# Shaping a minibinder for an acetolactate synthase small subunit

A methionine sits in the middle of this binding site, on a β-strand whose backbone is open to pairing with a partner. Beside it runs a helix bearing both hydrophobic and charged side chains. The target is the small subunit of acetolactate synthase isozyme 2 from Marinobacter, possibly just one domain of it.

Target sequence: MNQVIPSSTTTSNRHVLHCRMQSEPAGLERLCRVVRVRGFRIAGMSVESSGEHFDIALTLEGSRSISMLQSQLLKLHTVGEVVLGAQQARSVA

Starting 66-residue binder: QELRHPGYRVEVRERGDRARFSLEFEPDVDHDRKERAFVRAIARYLASNASPEEFFRFYLEELAAQ

Here is the predicted structure of the unmutated complex.
């Protein structure tokens, strides 16, 4: 029998974004600044560098429109892709 | 390799010619200072072709400079 412990910490305000951008460190600072200006907190960040680009996973907290943030990030010329990922909160069942 | 402090965790993993940097916060931590230090440490790591140990040193230096 598979059991998931009910959790009072699950929220719909937690989001995951996956970004691919040029491997420019100043671009990382700009990306983070846009996230903050749009009212989100970075709860976690993963950056994988492969020489030519960064593959970035952001775990964000905030109640504003995540699709608006996605659109703003795509306007950065160093950013090539922004994909909304699955919610990272534990299952509520 | 992992550096753990109250309220957050910083990790670096190397695989072949790739490096992955991870930063995770607990809910009530001051994110801005640590986020800036994290990004600046990545920049120094890449510019100097540094080791994971040097990355953590850069991170702590950037954090203290704020």
């Amino acid at each position: 029998m598979n059991q998931v412990i009910p959790s009072s910490t699950t929220t719909s305000n937690r989001h995951v974004l996956h970004c691919r951008m040029q491997s420019e460190p100043a671009g990382l600072e700009r990306l983070c600044r846009v996230v903050r200006v749009r009212g989100f907190r970075i709860a976690g960040m993963s950056v994988e560098s492969s020489g030519e680009h960064f593959d970035i996973a952001l775990t964000l907290e905030g109640s504003r429109s995540i699709s608006m943030l996605q659109s703003q990030l795509l306007k950065l010329h160093t950013v090539g892709e922004v994909v909304l990922g699955a919610q990272q909160a534990r299952s509520v069942a | 390799q992992e550096l753990r402090h109250p309220g957050y965790r910083v990790e670096v993993r190397e695989r072949g010619d790739r490096a992955r940097f991870s930063l995770e916060f607990e809910p009530d931590v001051d994110h801005d200072r640590k986020e800036r230090a994290f990004v600046r440490a990545i920049a120094r790591y890449l510019a100097s072709n540094a080791s994971p140990e040097e990355f953590f040193r850069f991170y702590l230096e950037e954090l203290a400079a704020q």

No experiment stands behind these structures or binding outcomes; all are computed predictions.

The binder lays its third strand along target residues A43 to S49, while its first helix covers target L28, C32 and that central methionine, M45. Each mutant is made from the best design so far, called the working design, and compared with it.

## The strand and helix around target M45

The first mutant combines D28W and F38E. Binder D28, in a loop, grazes target R41, while helix residue F38 rests on target M45. With both mutations in place, predicted binding is weaker than for the working design. The mutant yields no reliable complex to inspect. A charge beside the nonpolar methionine is a plausible cause, though the tryptophan may contribute.

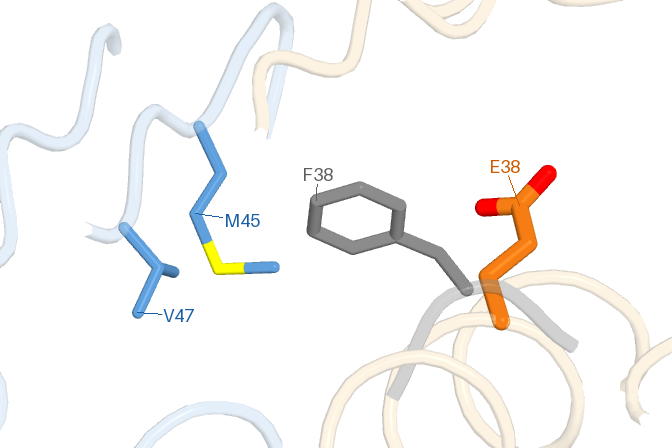
F38E beside target M45 and V47, with the old side chain gray, the new one orange and target residues blue. The close-ups each come from a single predicted structure, whose polar contacts are dashed; some don't hold up in repeat predictions, and the text doesn't count them.

Next come R18Q and I42S. Binder strand residue R18 touches target S50, and binder helix residue I42 meets target L28 and V47. Judged against the working design, the pair makes little difference to predicted binding and is not kept. Q18 still meets S50, but serine only skims target L28 and M45. Binder V39 shifts from target L28 to C32, and binder S22 picks up target S46, so rearrangement may offset the smaller side chain.

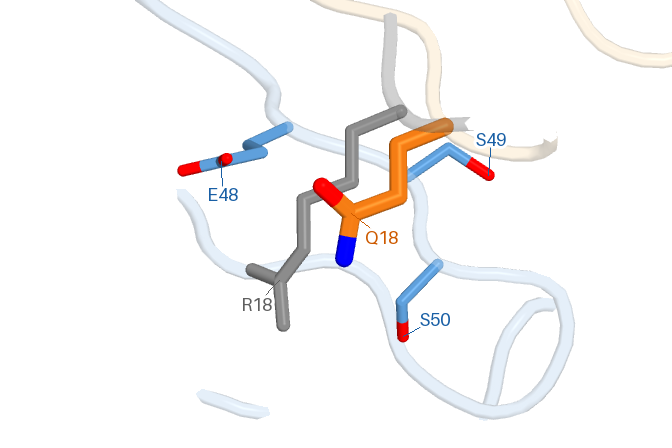
R18Q beside target E48, S49 and S50.

## The target's arginines and the paired strands

H31E and D32L change the binder helix. H31 lies against target R41 and hydrogen-bonds to the backbone of target I42, while D32 forms a salt bridge with target R36. The prediction is a much tighter binder, which becomes the working design. E31 stays against R41 and adds a salt bridge, and L32 lies along target R36. Arginine offers both a charged tip and a hydrocarbon stem, and the pair probably exploits both, though neither mutation can be credited alone.

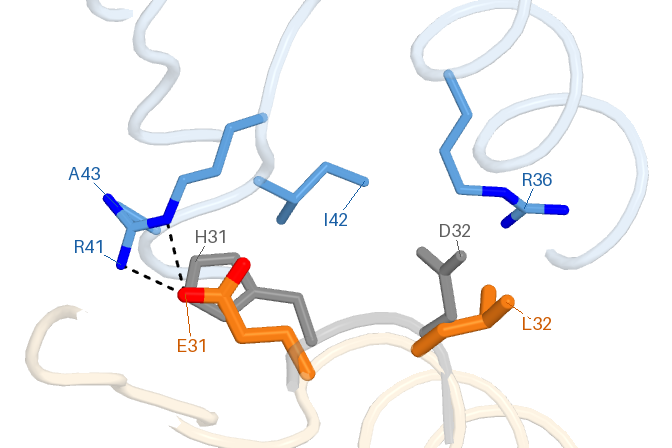
H31E and D32L with target R36, R41, I42 and A43.

Here F21M and L32E are examined. Binder strand residue F21 meets target V47 through both ring and backbone, and L32 leans on target R36. Predicted binding is diminished. M21 keeps only the backbone hydrogen bond, while E32 retains its contact and gains a salt bridge. That bridge apparently cannot make up for losing the ring, the leucine, or both.

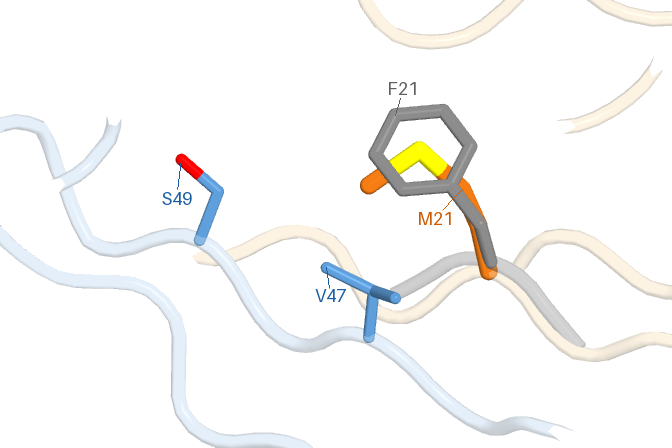
F21M near target V47 and S49.

S22V alters a binder strand residue that only brushes target M45 and S46. With valine in place, computed binding is weaker than for the working design. Valine generally suits strands, but it makes the same marginal contacts, which leave the decline unexplained.

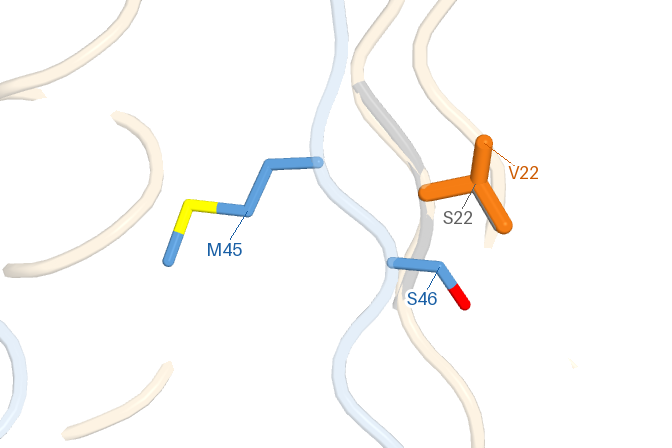
S22V alongside target M45 and S46.

R36K replaces a binder helix arginine that sits near a like charge, the target's own R36. Judged against the working design, it confers diminished predicted binding. The lysine has no lasting contact with the target. Easing repulsion would ordinarily help, so the contacts offer no clear reason.

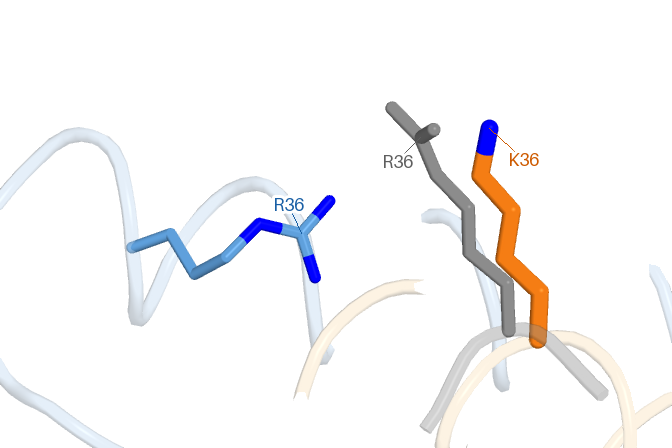
Binder R36K opposite target R36.

F25R changes a binder strand residue that lies against target A43 and pairs with its backbone. This mutant is expected to bind far more loosely, and its placement on the target is uncertain. A flexible, charged side chain probably cannot anchor this end of the strand as the ring does.

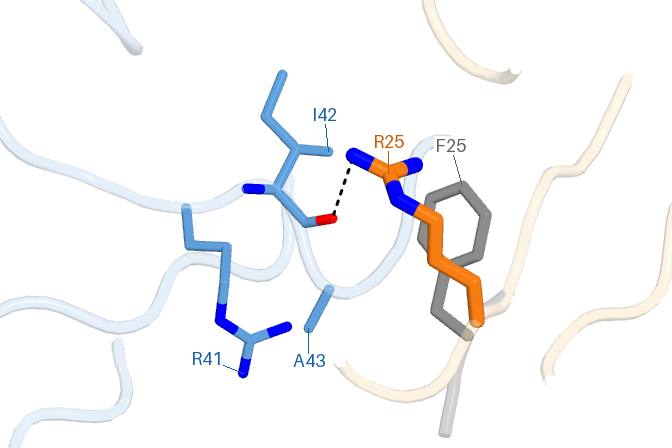
F25R near target R41, I42 and A43.

Now consider F21Y with R36S. Binder F21 contacts target V47, and binder R36 faces its target namesake. Predicted binding is greatly diminished, and no dependable arrangement emerges. Tyrosine's hydroxyl may fit poorly in a nonpolar spot, but replacing binder R36 has already proved costly on its own.

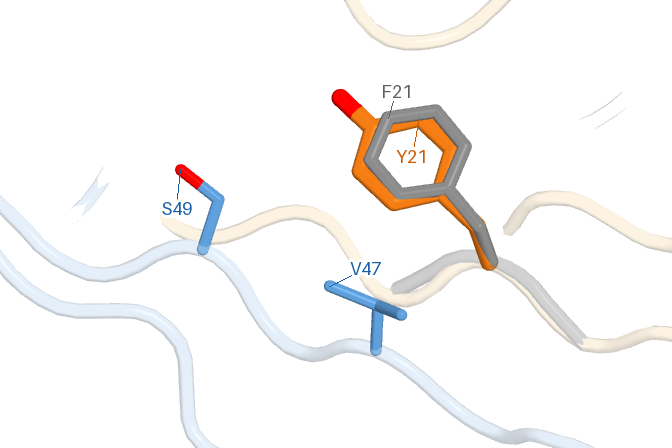
F21Y near target V47 and S49.

## The patch at target C32 and the adjoining strand

R20Y and E35F each replace a charged residue. Binder strand residue R20 forms a salt bridge with target E48, while helix residue E35 bridges to target R36 and touches target C32. With both aromatics in place, modelled binding is far weaker than for the working design. Y20 moves to target S46, and F35 reaches target C32, I42 and M45. The lost salt bridges, or the added bulk, may outweigh these new contacts.

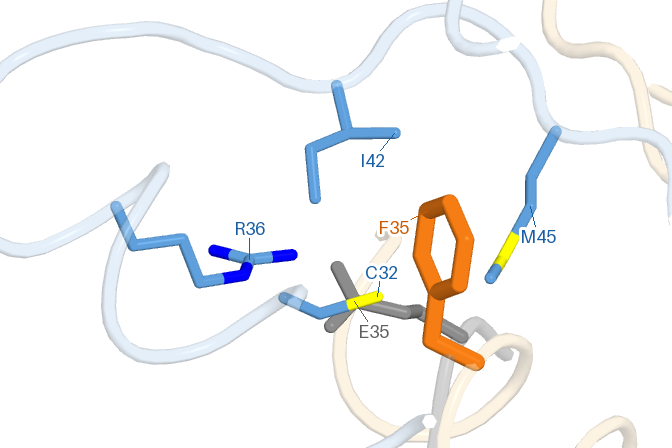
E35F among target C32, R36, I42 and M45.

The next mutant pairs L23G with E35L. Binder L23 meets target M45 through a backbone hydrogen bond, and E35 engages target C32 and R36. Judged against the working design, the pair confers improved predicted binding, and both mutations are carried forward. G23 preserves the backbone bond, and L35 gives up the salt bridge to sit against target C32 and I42. Binder V39, R40 and L46 gain contact with target M45, E29 and S49, respectively. Leucine plausibly suits this nonpolar patch, while glycine may give the helix room to settle.

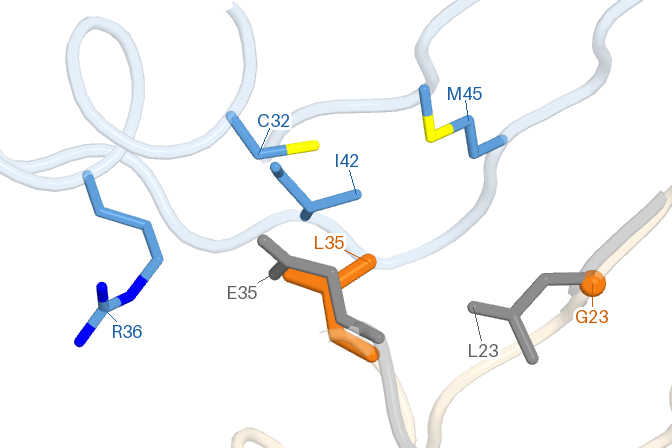
E35L and L23G with target C32, R36, I42 and M45.

R18H comes with G23L, which restores the earlier leucine. Binder R18 now forms a salt bridge with target E48 besides touching S50, and G23 pairs with target M45. The prediction is a looser binder. H18 keeps S50 but loses the bridge, L23 keeps the backbone bond, and binder R40 leaves target E29. Either the lost charge pair or the restored bulk could be responsible.

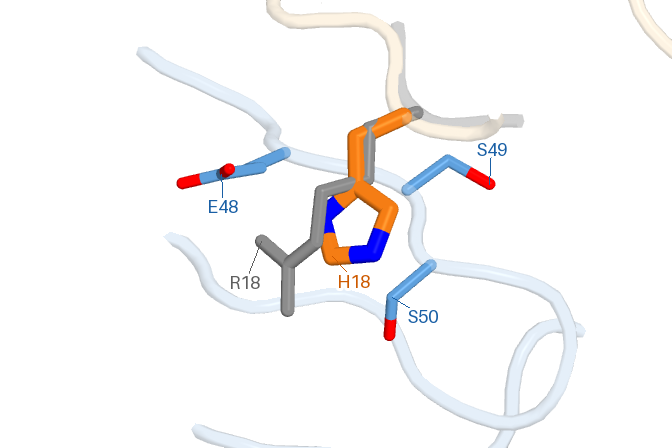
R18H beside target E48, S49 and S50.

## The core at target M45 and V47

Here F21K and G23A are examined. Binder F21 lies against target V47, and G23 hydrogen-bonds to target M45. Computed binding is sharply diminished, with no trustworthy model of the complex. Placing lysine's charge against valine seems the likelier problem, although alanine's effect is not separated.

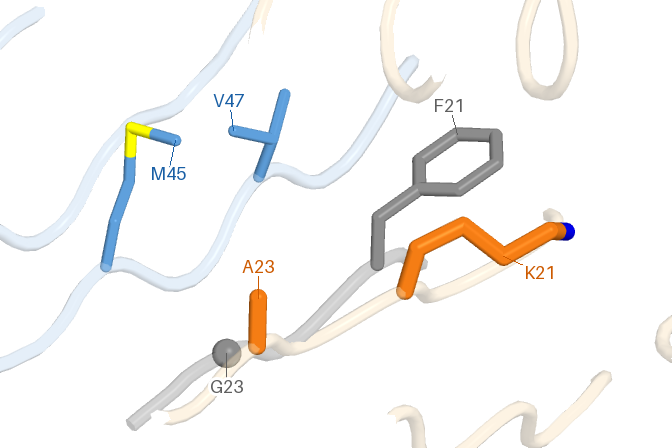
F21K and G23A opposite target M45 and V47.

F21I and P27K replace the binder's ring at target V47 and its loop proline at target R41. With these in place, predicted binding is far weaker than for the working design. I21 holds the backbone bond but loses side-chain contact with V47, which suggests that being hydrophobic is not enough. K27 still touches R41, where its positive charge may add a penalty.

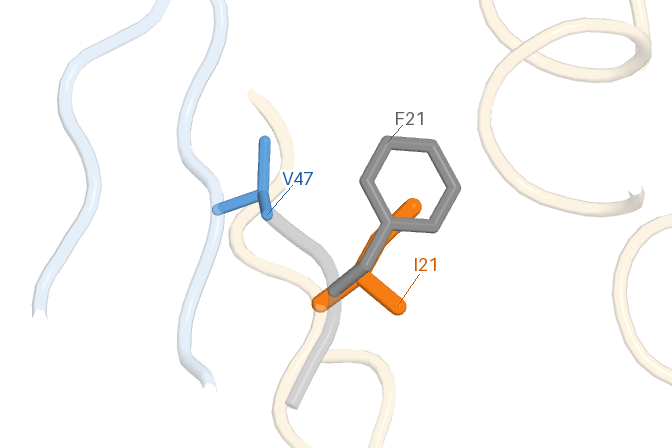
F21I next to target V47.

G23P is combined with V39I. Binder G23 pairs with target M45, and helix residue V39 nestles among target L28, E29 and M45. Judged against the working design, this mutant has greatly reduced predicted binding, and it cannot be placed reliably. Proline lacks an amide hydrogen and may disrupt the strand pairing, while isoleucine could crowd the helix contact.

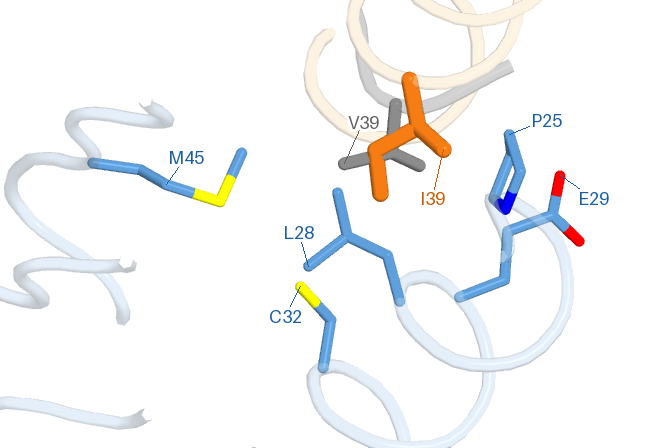
V39I among target P25, L28, E29, C32 and M45.

F21G and E31W alter the binder's ring against target V47 and its glutamate bridged to target R41. The mutant is expected to bind much more loosely. G21 retains only the backbone bond, W31 touches R41 without a salt bridge, and binder I42 loses target L28. Both poorer packing and the missing charge pair probably matter.

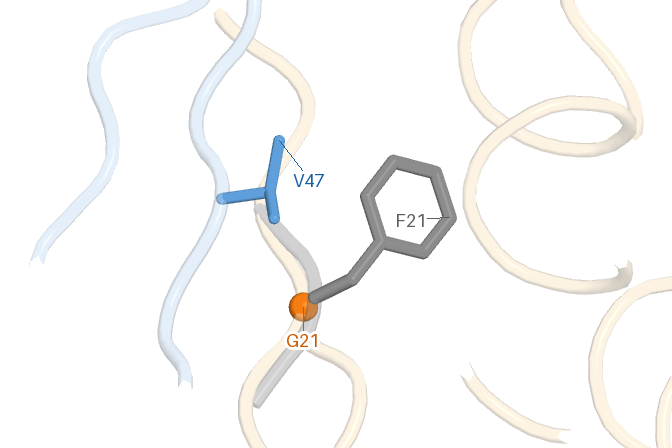
F21G next to target V47.

## Along the strand from target S49 to M45

A19V changes a binder strand residue whose backbone hydrogen-bonds to target S49. Predicted binding is enhanced by it, and the mutation joins the working design. V19 makes the same bond and nothing new, so the contacts do not explain the gain. Valine's preference for strands might steady this position, although it brings no such benefit at binder position 22.

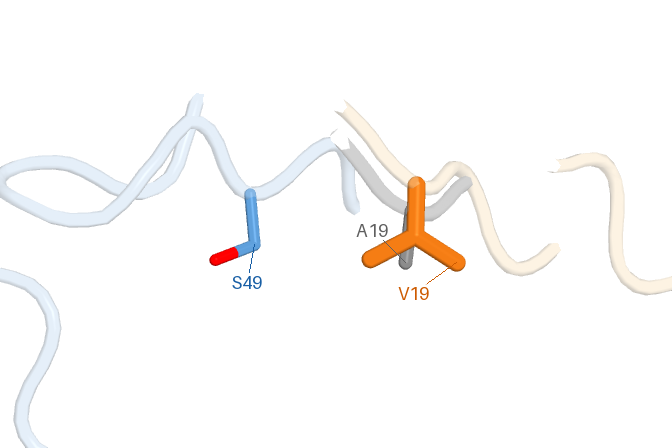
A19V opposite target S49.

F38Y adds a hydroxyl to the binder helix ring that rests on target M45. With tyrosine in place, modelled binding is far weaker than for the working design, and no convincing complex results. The spot seems to disfavor polar groups, which also fits the earlier mutant containing F38E.

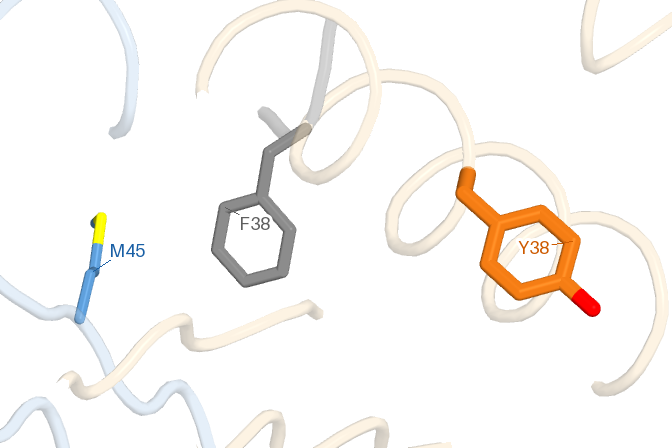
F38Y, laid onto the earlier design's pose, beside target M45.

D17E is paired with S22V. Binder loop residue D17 lightly touches target S49, and S22 skims target M45 and S46. Judged against the working design, the pair confers diminished predicted binding. E17 brushes target S49 and S50, and V22 remains peripheral. These contacts explain little, but the result agrees with that of S22V alone.

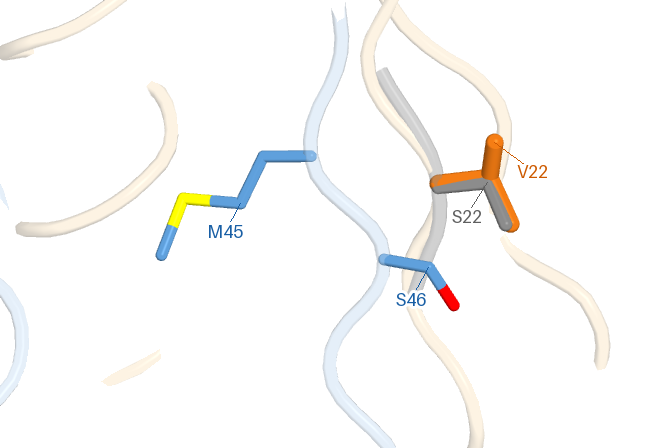
S22V alongside target M45 and S46.

## The whole interface

The best design carries A19V, L23G, H31E, D32L and E35L. Its complex is confidently modelled, and it is predicted to bind far more strongly than the starting binder.

Final sequence: QELRHPGYRVEVRERGDRVRFSGEFEPDVDELRKLRAFVRAIARYLASNASPEEFFRFYLEELAAQ

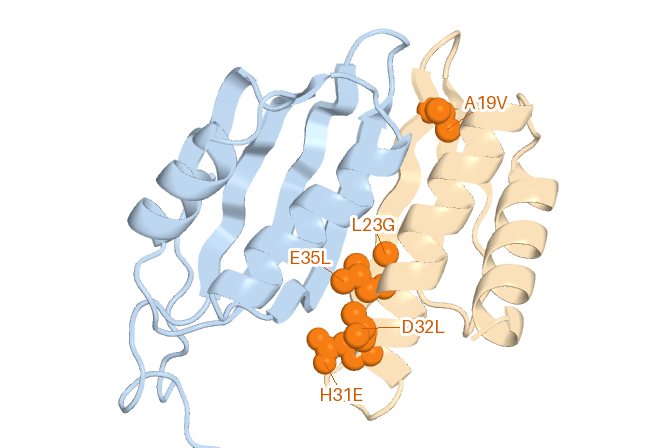
The final complex, with the target pale blue, the binder pale orange and side chains that differ from the start as orange spheres.

The predictions favor a binder strand whose positions 19, 21, 23 and 25 pair with the backbones of target S49, V47, M45 and A43. Valine is preferred to alanine at 19, and serine to valine at 22. Phenylalanine is favored at binder 21, 25 and 38: every mutant replacing one fares worse, although 21 is never changed alone. Binder L35, introduced together with G23, joins V39, I42 and L46 in covering the target's nonpolar surface.

Around that core, the predictions favor binder E31 against target R41 together with L32 along target R36. Binder arginines 18 and 20 complement target E48, R40 complements target E29, and binder R36 is best retained, for unclear reasons. The predictions argue against polar or charged replacements for the three phenylalanines and, less directly, against proline in the paired strand or trading the salt bridges at target E48 and R41 for aromatic bulk.